# Editing a minibinder against a bacterial SCP2 domain-containing protein

The target was an SCP2 domain-containing protein from bacteria.

Target sequence: MAEFLSSEWISALNEAAVSHSGLKEISLTTELTLGYRITDGPSWGLTVNKGKVSVYSGTDDAENVWFTTNRSTALKIANGTEDPLEAIIAGKLEIGGDPRVLVEQHDLFKGLGDVFASCRPD

Starting binder sequence: NVYDEENGLLIPLPPDEDDPDEPTGVRIYYDKNGNMEARPIKDGKEVEPKKLTEKQIDDAIKRLESIYYMGGQEPPEGFAEEMRKLLRKYLKQ

This is the structural model for those sequences.
Amino acid sequence: MAEFLSSEWISALNEAAVSHSGLKEISLTTELTLGYRITDGPSWGLTVNKGKVSVYSGTDDAENVWFTTNRSTALKIANGTEDPLEAIIAGKLEIGGDPRVLVEQHDLFKGLGDVFASCRPD
Amino acid sequence: NVYDEENGLLIPLPPDEDDPDEPTGVRIYYDKNGNMEARPIKDGKEVEPKKLTEKQIDDAIKRLESIYYMGGQEPPEGFAEEMRKLLRKYLKQ
Repeated sequence: MAEFLSSEWISALNEAAVSHSGLKEISLTTELTLGYRITDGPSWGLTVNKGKVSVYSGTDDAENVWFTTNRSTALKIANGTEDPLEAIIAGKLEIGGDPRVLVEQHDLFKGLGDVFASCRPD
Repeated sequence: NVYDEENGLLIPLPPDEDDPDEPTGVRIYYDKNGNMEARPIKDGKEVEPKKLTEKQIDDAIKRLESIYYMGGQEPPEGFAEEMRKLLRKYLKQ
């Protein structure tokens, strides 16, 4: 497995998103930009544009919703060793942007979650 | 400390224009024993029960599930069922 947040990890995640069988269908009518802001490491994000999914490095002003956290917490969430709801409650993870997106795009997030889980780092 | 009852996640609720006493949010937290709790809130204070709608409950659960998905995880087994049981205590009649 590529190192978390490396360019190789980003490329693997992008390939997984492009090849996910159900994600294109559930995103055909959606425009969403999702951000992962890392306070002490490389930030990244993902754009869904009417069935096309792409992963990017850095931060984008168009991000509709985002996580903000440090590298250590981001790794633990990504590898499944820390519960993201508990992290928010403990103040280790912040969610920003438009919270309505989380409800309106619930099925899309489920599909994206499958993609993220397929690239789970160590 | 995640089990400090003062910590929590506030889920805002859309206002119901016909009921000025309706909740403005739901607070999700863990009590001192580690049990998940959910309580309706208005202006930072807990409100009387029976003020949530089924749609508000459904939307709150979807939001919580999306947080897990955004982290690349599934909600814990039984999470939606447990959360629905907690929130239905406050279901409007």

All structures here were computed, and each verdict on binding is a prediction drawn from them, not a measurement.

## 1. G8S/M36L/E74P

In the binder, loop residue G8 grazed target I89, strand residue M36 grazed target L85, and loop residue E74 lay near the like-charged target D114. Seemingly, the variant's predicted affinity was higher than the starting design's, and it became the parent sequence.

Binder L36 settled against target L85, while S8 still only brushed target I89 and P74 made no lasting contact. Better hydrophobic packing and relief of charge repulsion were both plausible causes.

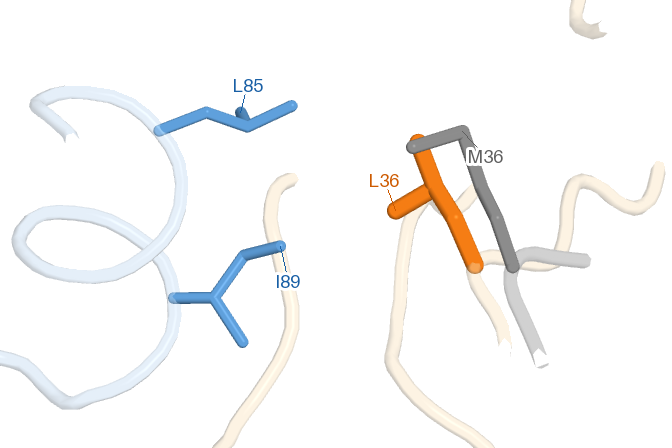
M36L beside target L85 and I89, with the old side chain gray, the new one orange and the target's residues blue. In every panel, a dashed line is a polar contact in that particular model; some don't hold up in repeat predictions, and the text doesn't count them.

## 2. L9I/I28R/G72E

On the binder's strands, L9 rested against target I88 and I28 skimmed target L85 and I89. In a loop, G72 hydrogen-bonded through its backbone to target R120. The variant looked like a far worse binder than the parent sequence in the prediction, and was dropped.

Binder I9 shifted to target I89, R28 lost touch, and E72 kept the bond while meeting target A78 and F116. Placing charges beside nonpolar surfaces may have been costly.

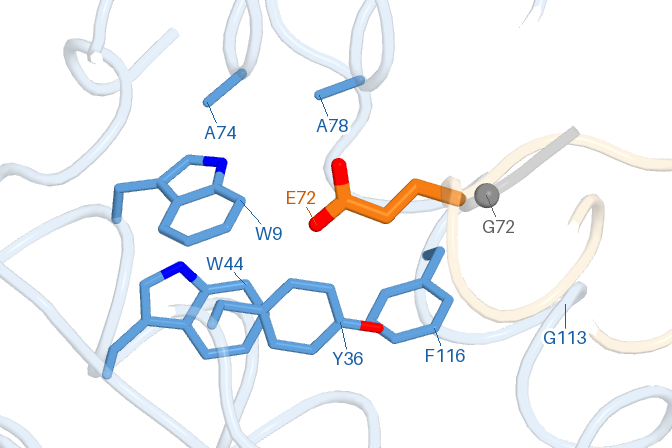
G72E with nearby target residues, including A78, G113 and F116.

## 3. L9F/I67H

Binder L9 and I67, the latter in the first helix, both leaned on target I88. When introduced, L9F/I67H had essentially no effect on predicted binding, so the parent sequence stayed.

Both new rings still met target I88, and H67 added target I95, but binder M70 slipped away from target Y36, V65 and W66. Gains and losses may have cancelled.

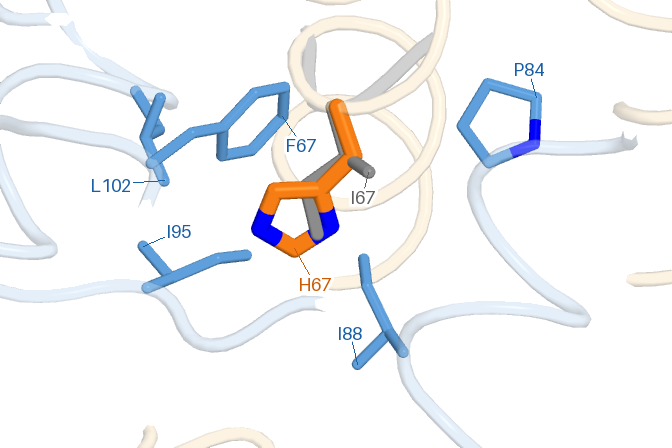
I67H with target F67, P84, I88, I95 and L102.

## 4. Y30F/L64W/Y68F

Binder strand residue Y30 lay against target E86 and I89. In the first helix, L64 touched target L85, while Y68 covered target D83, P84 and L85 and hydrogen-bonded to D83. Predicted binding with these edits worsened, and none was kept.

Both phenylalanines preserved the packing, but binder F68 had no hydroxyl for target D83, and W64 hardly reached target L85. The missing bond or the bulky tryptophan could have been responsible.

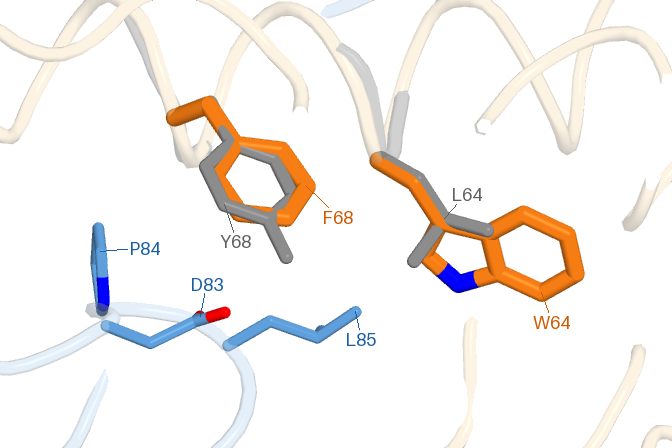
Y68F and L64W with target D83, P84 and L85.

## 5. E6F/L9R/S66F

Binder loop residue E6 had no regular partner, and L9 touched target I88. S66, in the first helix, sat against target L102 and F109 and hydrogen-bonded to the L102 backbone. With these edits, modelled binding suffered, and the parent sequence stood.

Binder F6 remained unengaged and R9 moved to target I89. F66 added target V65 but gave up the hydrogen bond, and nearby helix contacts disappeared, suggesting that the ring crowded its site.

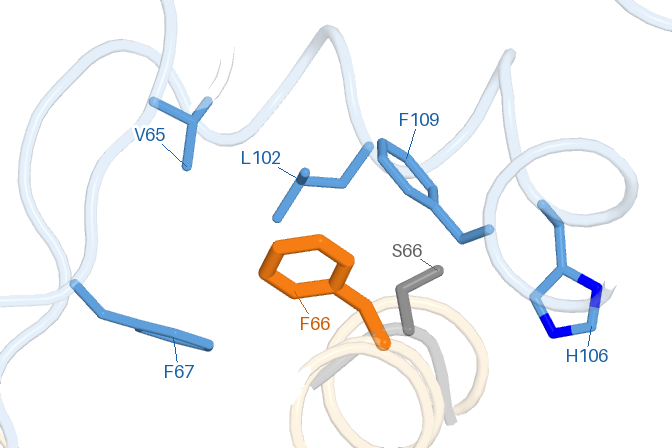
S66F with target V65, F67, L102, H106 and F109.

## 6. R63H/G71A

In the binder's first helix, R63 lay against target P99 and L102, while G71 lightly touched target F67, I77, A78 and P84. Predicted affinity following R63H/G71A increased, and the variant became the parent sequence.

Binder H63 kept the arginine's partners, and A71 nestled against target F67 and P84. A compact, mostly neutral ring may have suited the nonpolar patch, and alanine favors helices, but neither edit was tested alone.

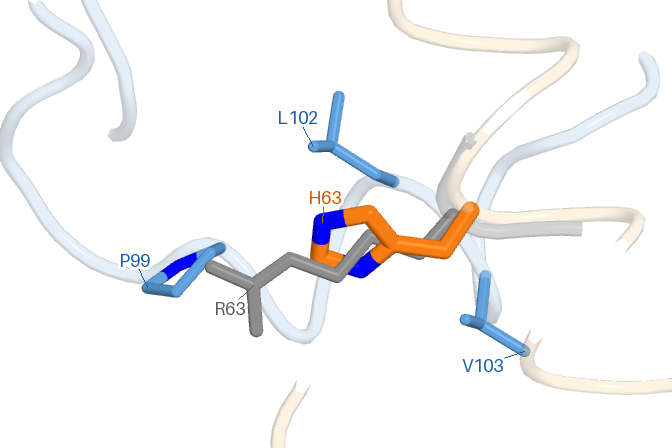
R63H with target P99, L102 and V103.

## 7. P12I/L64F/A71K

Binder strand residue P12 touched target P99, L64 touched target L85, and A71 met target F67 and P84. The variant's computed affinity appeared lower than that of the parent sequence, and it was discarded.

Binder I12 kept its partner, but F64 made only glancing contact with target L85. K71 added target I77, yet brought a charge into hydrophobic surroundings, which may have unsettled neighboring binder M70 as it lost target Y36 and V65.

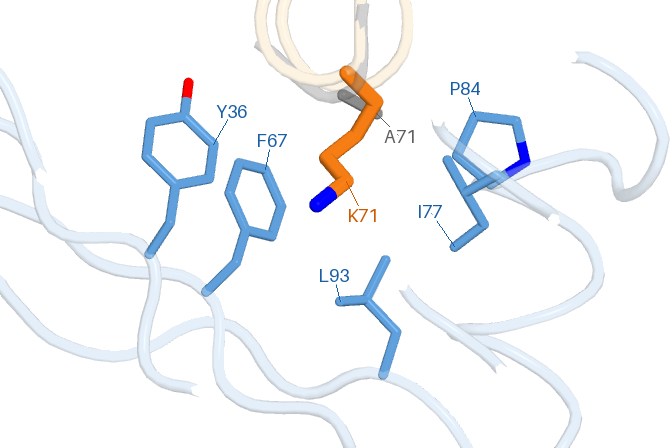
A71K with target Y36, F67, I77, P84 and L93.

## 8. L64A/S66D/E82D

Binder L64 touched target L85, S66 bonded to the target L102 backbone, and E82, in the second helix, had no lasting contact. As modelled, the variant looked neither better nor worse than the parent sequence, which was retained.

Binder A64 let go of the target and D82 stayed clear. D66 remained against target L102 and F109 and hydrogen-bonded to target H106 instead, possibly compensating for the lost contacts.

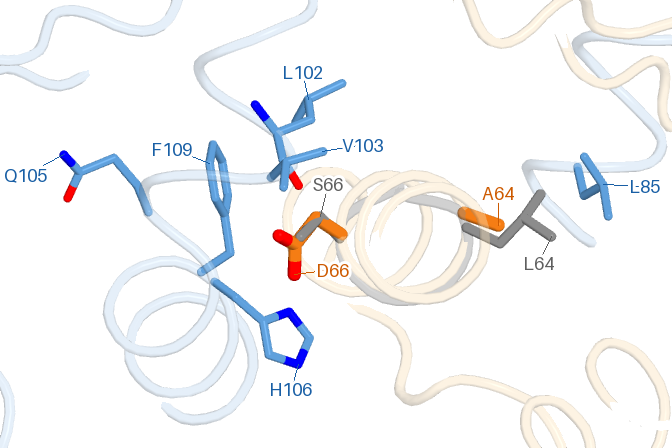
S66D and L64A with target residues including L85, L102, H106 and F109.

## 9. Y30E/E65I

Binder Y30 lay against target E86 and I89, and E65, in the first helix, hydrogen-bonded to target H106. Introducing Y30E/E65I left predicted binding about unchanged, and neither edit was carried forward.

Binder E30 kept target I89 but faced a like charge in target E86, while I65 touched target H106 without bonding. New hydrogen bonds from binder K62's backbone and S66 to that histidine perhaps made up the difference.

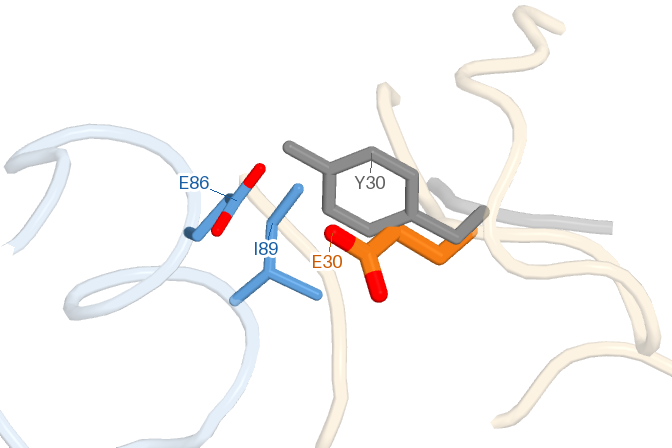
Y30E with target E86 and I89.

## 10. S8M/M70A/A71F

Binder S8 brushed target I89, and A71 met target F67 and P84. Helix residue M70 reached among target Y36, V65, W66, F67 and F109, its backbone hydrogen-bonded to Y36. Predicted binding with these edits held, and the parent sequence remained.

Binder M8 formed a backbone hydrogen bond with target I89. A70 kept its own bond but packed only against target F67 and F109, while F71 spread to target Y36, I77 and L93. The ring probably replaced some of the methionine's hydrophobic contact.

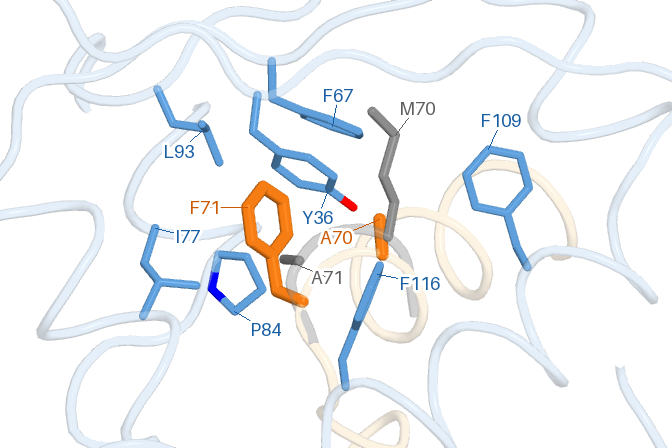
M70A and A71F with target residues including Y36, F67, I77, L93 and F109.

## 11. L9K/L36K/Y68E

Binder L9 touched target I88, L36 touched target L85, and Y68 hydrogen-bonded to target D83. Under these edits, predicted binding suffered greatly, and the variant was dropped.

Both lysines lost the leucines' contacts, and binder Y30 left target E86 and I89. E68 still met target P84 and L85 but set a negative charge beside target D83. Lost hydrophobic packing and repulsion likely acted together.

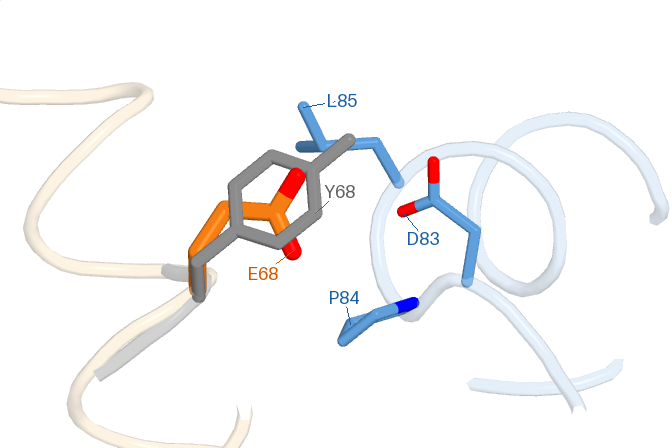
Y68E with target D83, P84 and L85.

## 12. P49D/D59S/A71G

Binder loop residue P49 had no persistent contact, helix residue D59 rested against target V103, and A71 met target F67 and P84. Expected affinity following these edits increased, and the variant became the parent sequence.

Binder D49 stayed unengaged, S59 and G71 touched the target only lightly, and binder Y69 regained target H106. The contacts did not readily explain the gain, though removing a charge beside the target's valine may have helped.

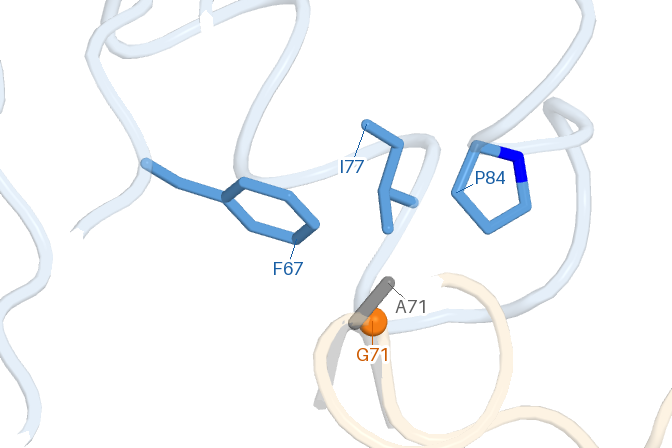
A71G with target F67, I77 and P84.

## 13. K62L/S66D

In the binder's first helix, K62 lay along target V103 and H106, and S66 bonded to the target L102 backbone. The variant's predicted affinity seemed the same as that of the parent sequence, which stayed.

Binder L62 kept only target H106. D66 again hydrogen-bonded to that histidine while binder E65 stopped doing so, suggesting that one acid had simply taken over from the other.

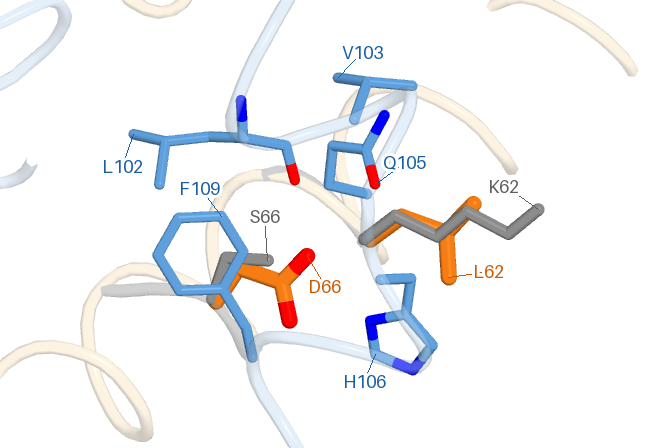
S66D and K62L with target L102, V103, Q105, H106 and F109.

## 14. S66I/G71Y

Binder S66 bonded to the target L102 backbone, and G71 skimmed target F67, I77, A78 and P84. In the prediction, the variant looked like a worse binder than the parent sequence, and it was set aside.

Binder I66 touched target L102, H106 and F109 without a hydrogen bond. Y71 met target Y36, F67, I77 and L93, but binder M70 lost target V65 and W66. Unlike in variant 10, the ring had to share space with the methionine, which may have caused crowding.

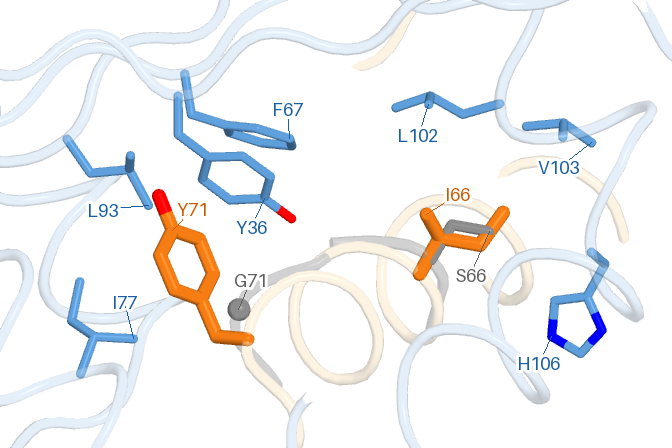
G71Y and S66I with target residues including Y36, F67, L93, L102 and H106.

## 15. E65Q/Y68R/Y69Q

Binder E65 and Y68 hydrogen-bonded to target H106 and D83, respectively, and helix residue Y69 lay across target H106, F109 and K110. When introduced, these edits impaired predicted binding, so none was kept.

Binder Q65 lost its bond, and Q69 traded target H106 for G113. R68 formed a salt bridge with target D83 but left target P84. The charge pair apparently could not offset the loss of two aromatic rings and the histidine bond.

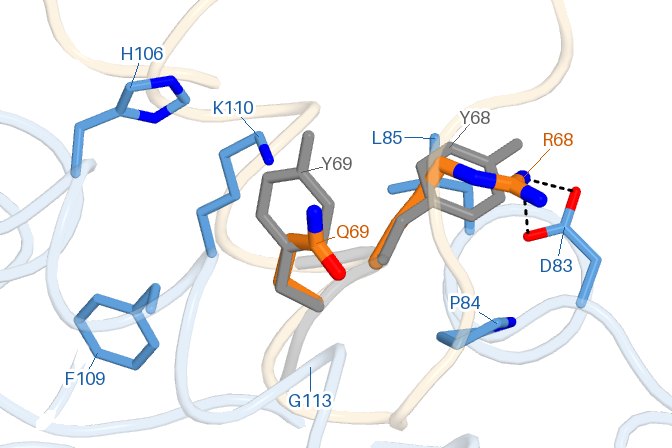
Y69Q and Y68R with target residues including D83, P84, H106, F109 and G113.

## 16. K62L/Y68M/Y69M

Binder K62 touched target V103 and H106, Y68 covered target D83, P84 and L85, and Y69 spanned target H106, F109 and K110. Computed binding with these edits worsened, leaving the parent sequence in place.

Binder L62 and M69 kept their partners, whereas M68 only grazed its patch and lost the bond to target D83. Since K62L had been tolerated in variant 13, the tyrosine edits, especially Y68M, were the likelier cause.

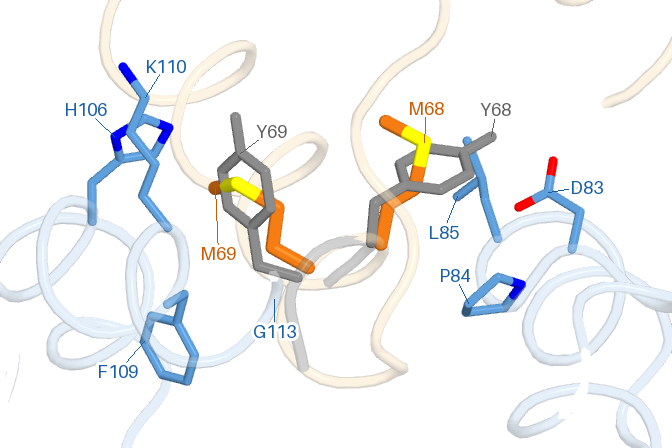
Y69M and Y68M with target residues including D83, P84, L85, H106 and F109.

## 17. L9F/K62N/S66M

Binder L9 touched target I88, K62 touched target V103 and H106, and S66 bonded to the target L102 backbone. With this set, predicted binding suffered, and the variant was discarded.

Binder F9 added target I95, N62 made only faint contacts, and M66 packed without a hydrogen bond. L9F had been tolerated in variant 3, which pointed toward the two helix edits.

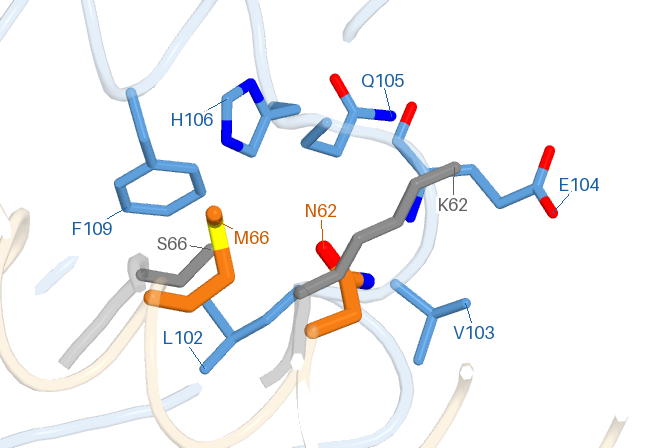
S66M and K62N with target residues including L102, V103, H106 and F109.

## 18. Y29F/G71A

Binder strand residue Y29 brushed target I89, and G71 skimmed target F67, I77, A78 and P84. Predicted affinity following Y29F/G71A was maintained, and the parent sequence was kept.

Binder F29 remained peripheral. A71 again met target F67 and P84, while binder H63 lost target P99 and Y69 lost target H106. Glycine and alanine thus seemed nearly interchangeable, hinting that the companion edits had driven the gains in variants 6 and 12.

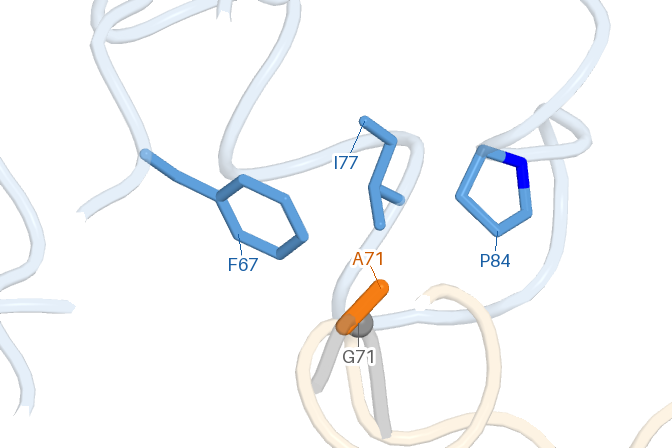
G71A with target F67, I77 and P84.

## The final design and what the target wants

Variant 12 was the best overall, carrying G8S/M36L/P49D/D59S/R63H/E74P. It was predicted to bind far better than the starting design, with a confidently modelled interface.

Final binder sequence: NVYDEENSLLIPLPPDEDDPDEPTGVRIYYDKNGNLEARPIKDGKEVEDKKLTEKQIDSAIKHLESIYYMGGQPPPEGFAEEMRKLLRKYLKQ

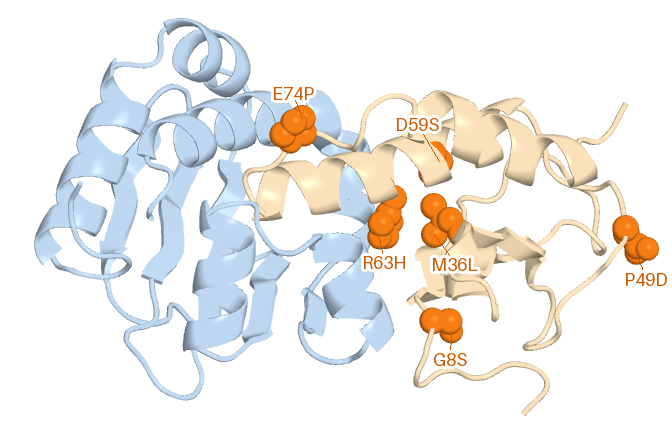
The final complex, with the target pale blue, the binder pale orange and side chains that differ from the start as orange spheres.

The binder's first helix carried most of the interface, and the predictions favored hydrophobic packing with a few well-placed hydrogen bonds. Binder M70 reached the target's hydrophobic cluster around Y36, F67 and F109. Beside it, position 71 suited glycine or alanine, and a ring was tolerated only when M70 was also shortened. Tyrosine was favored at binder 68, covering target P84 and L85 while bonding to D83, and at 69, against target H106, F109 and K110. Binder 66 suited a small hydrogen-bonding residue, serine or aspartate. Histidine at 63 and an uncharged residue at 74 accompanied predicted gains.

Around target L85, I88 and I89, the predictions favored nonpolar side chains at binder 9, 28, 36, 64 and 67, though histidine was tolerated at 67. They disfavored positive charges at 9, 28, 36 and 71, glutamate at 68 or 72, large rings at 64, and bulky hydrophobic residues at 66. Every variant combined edits, so these preferences remained inferences about individual positions.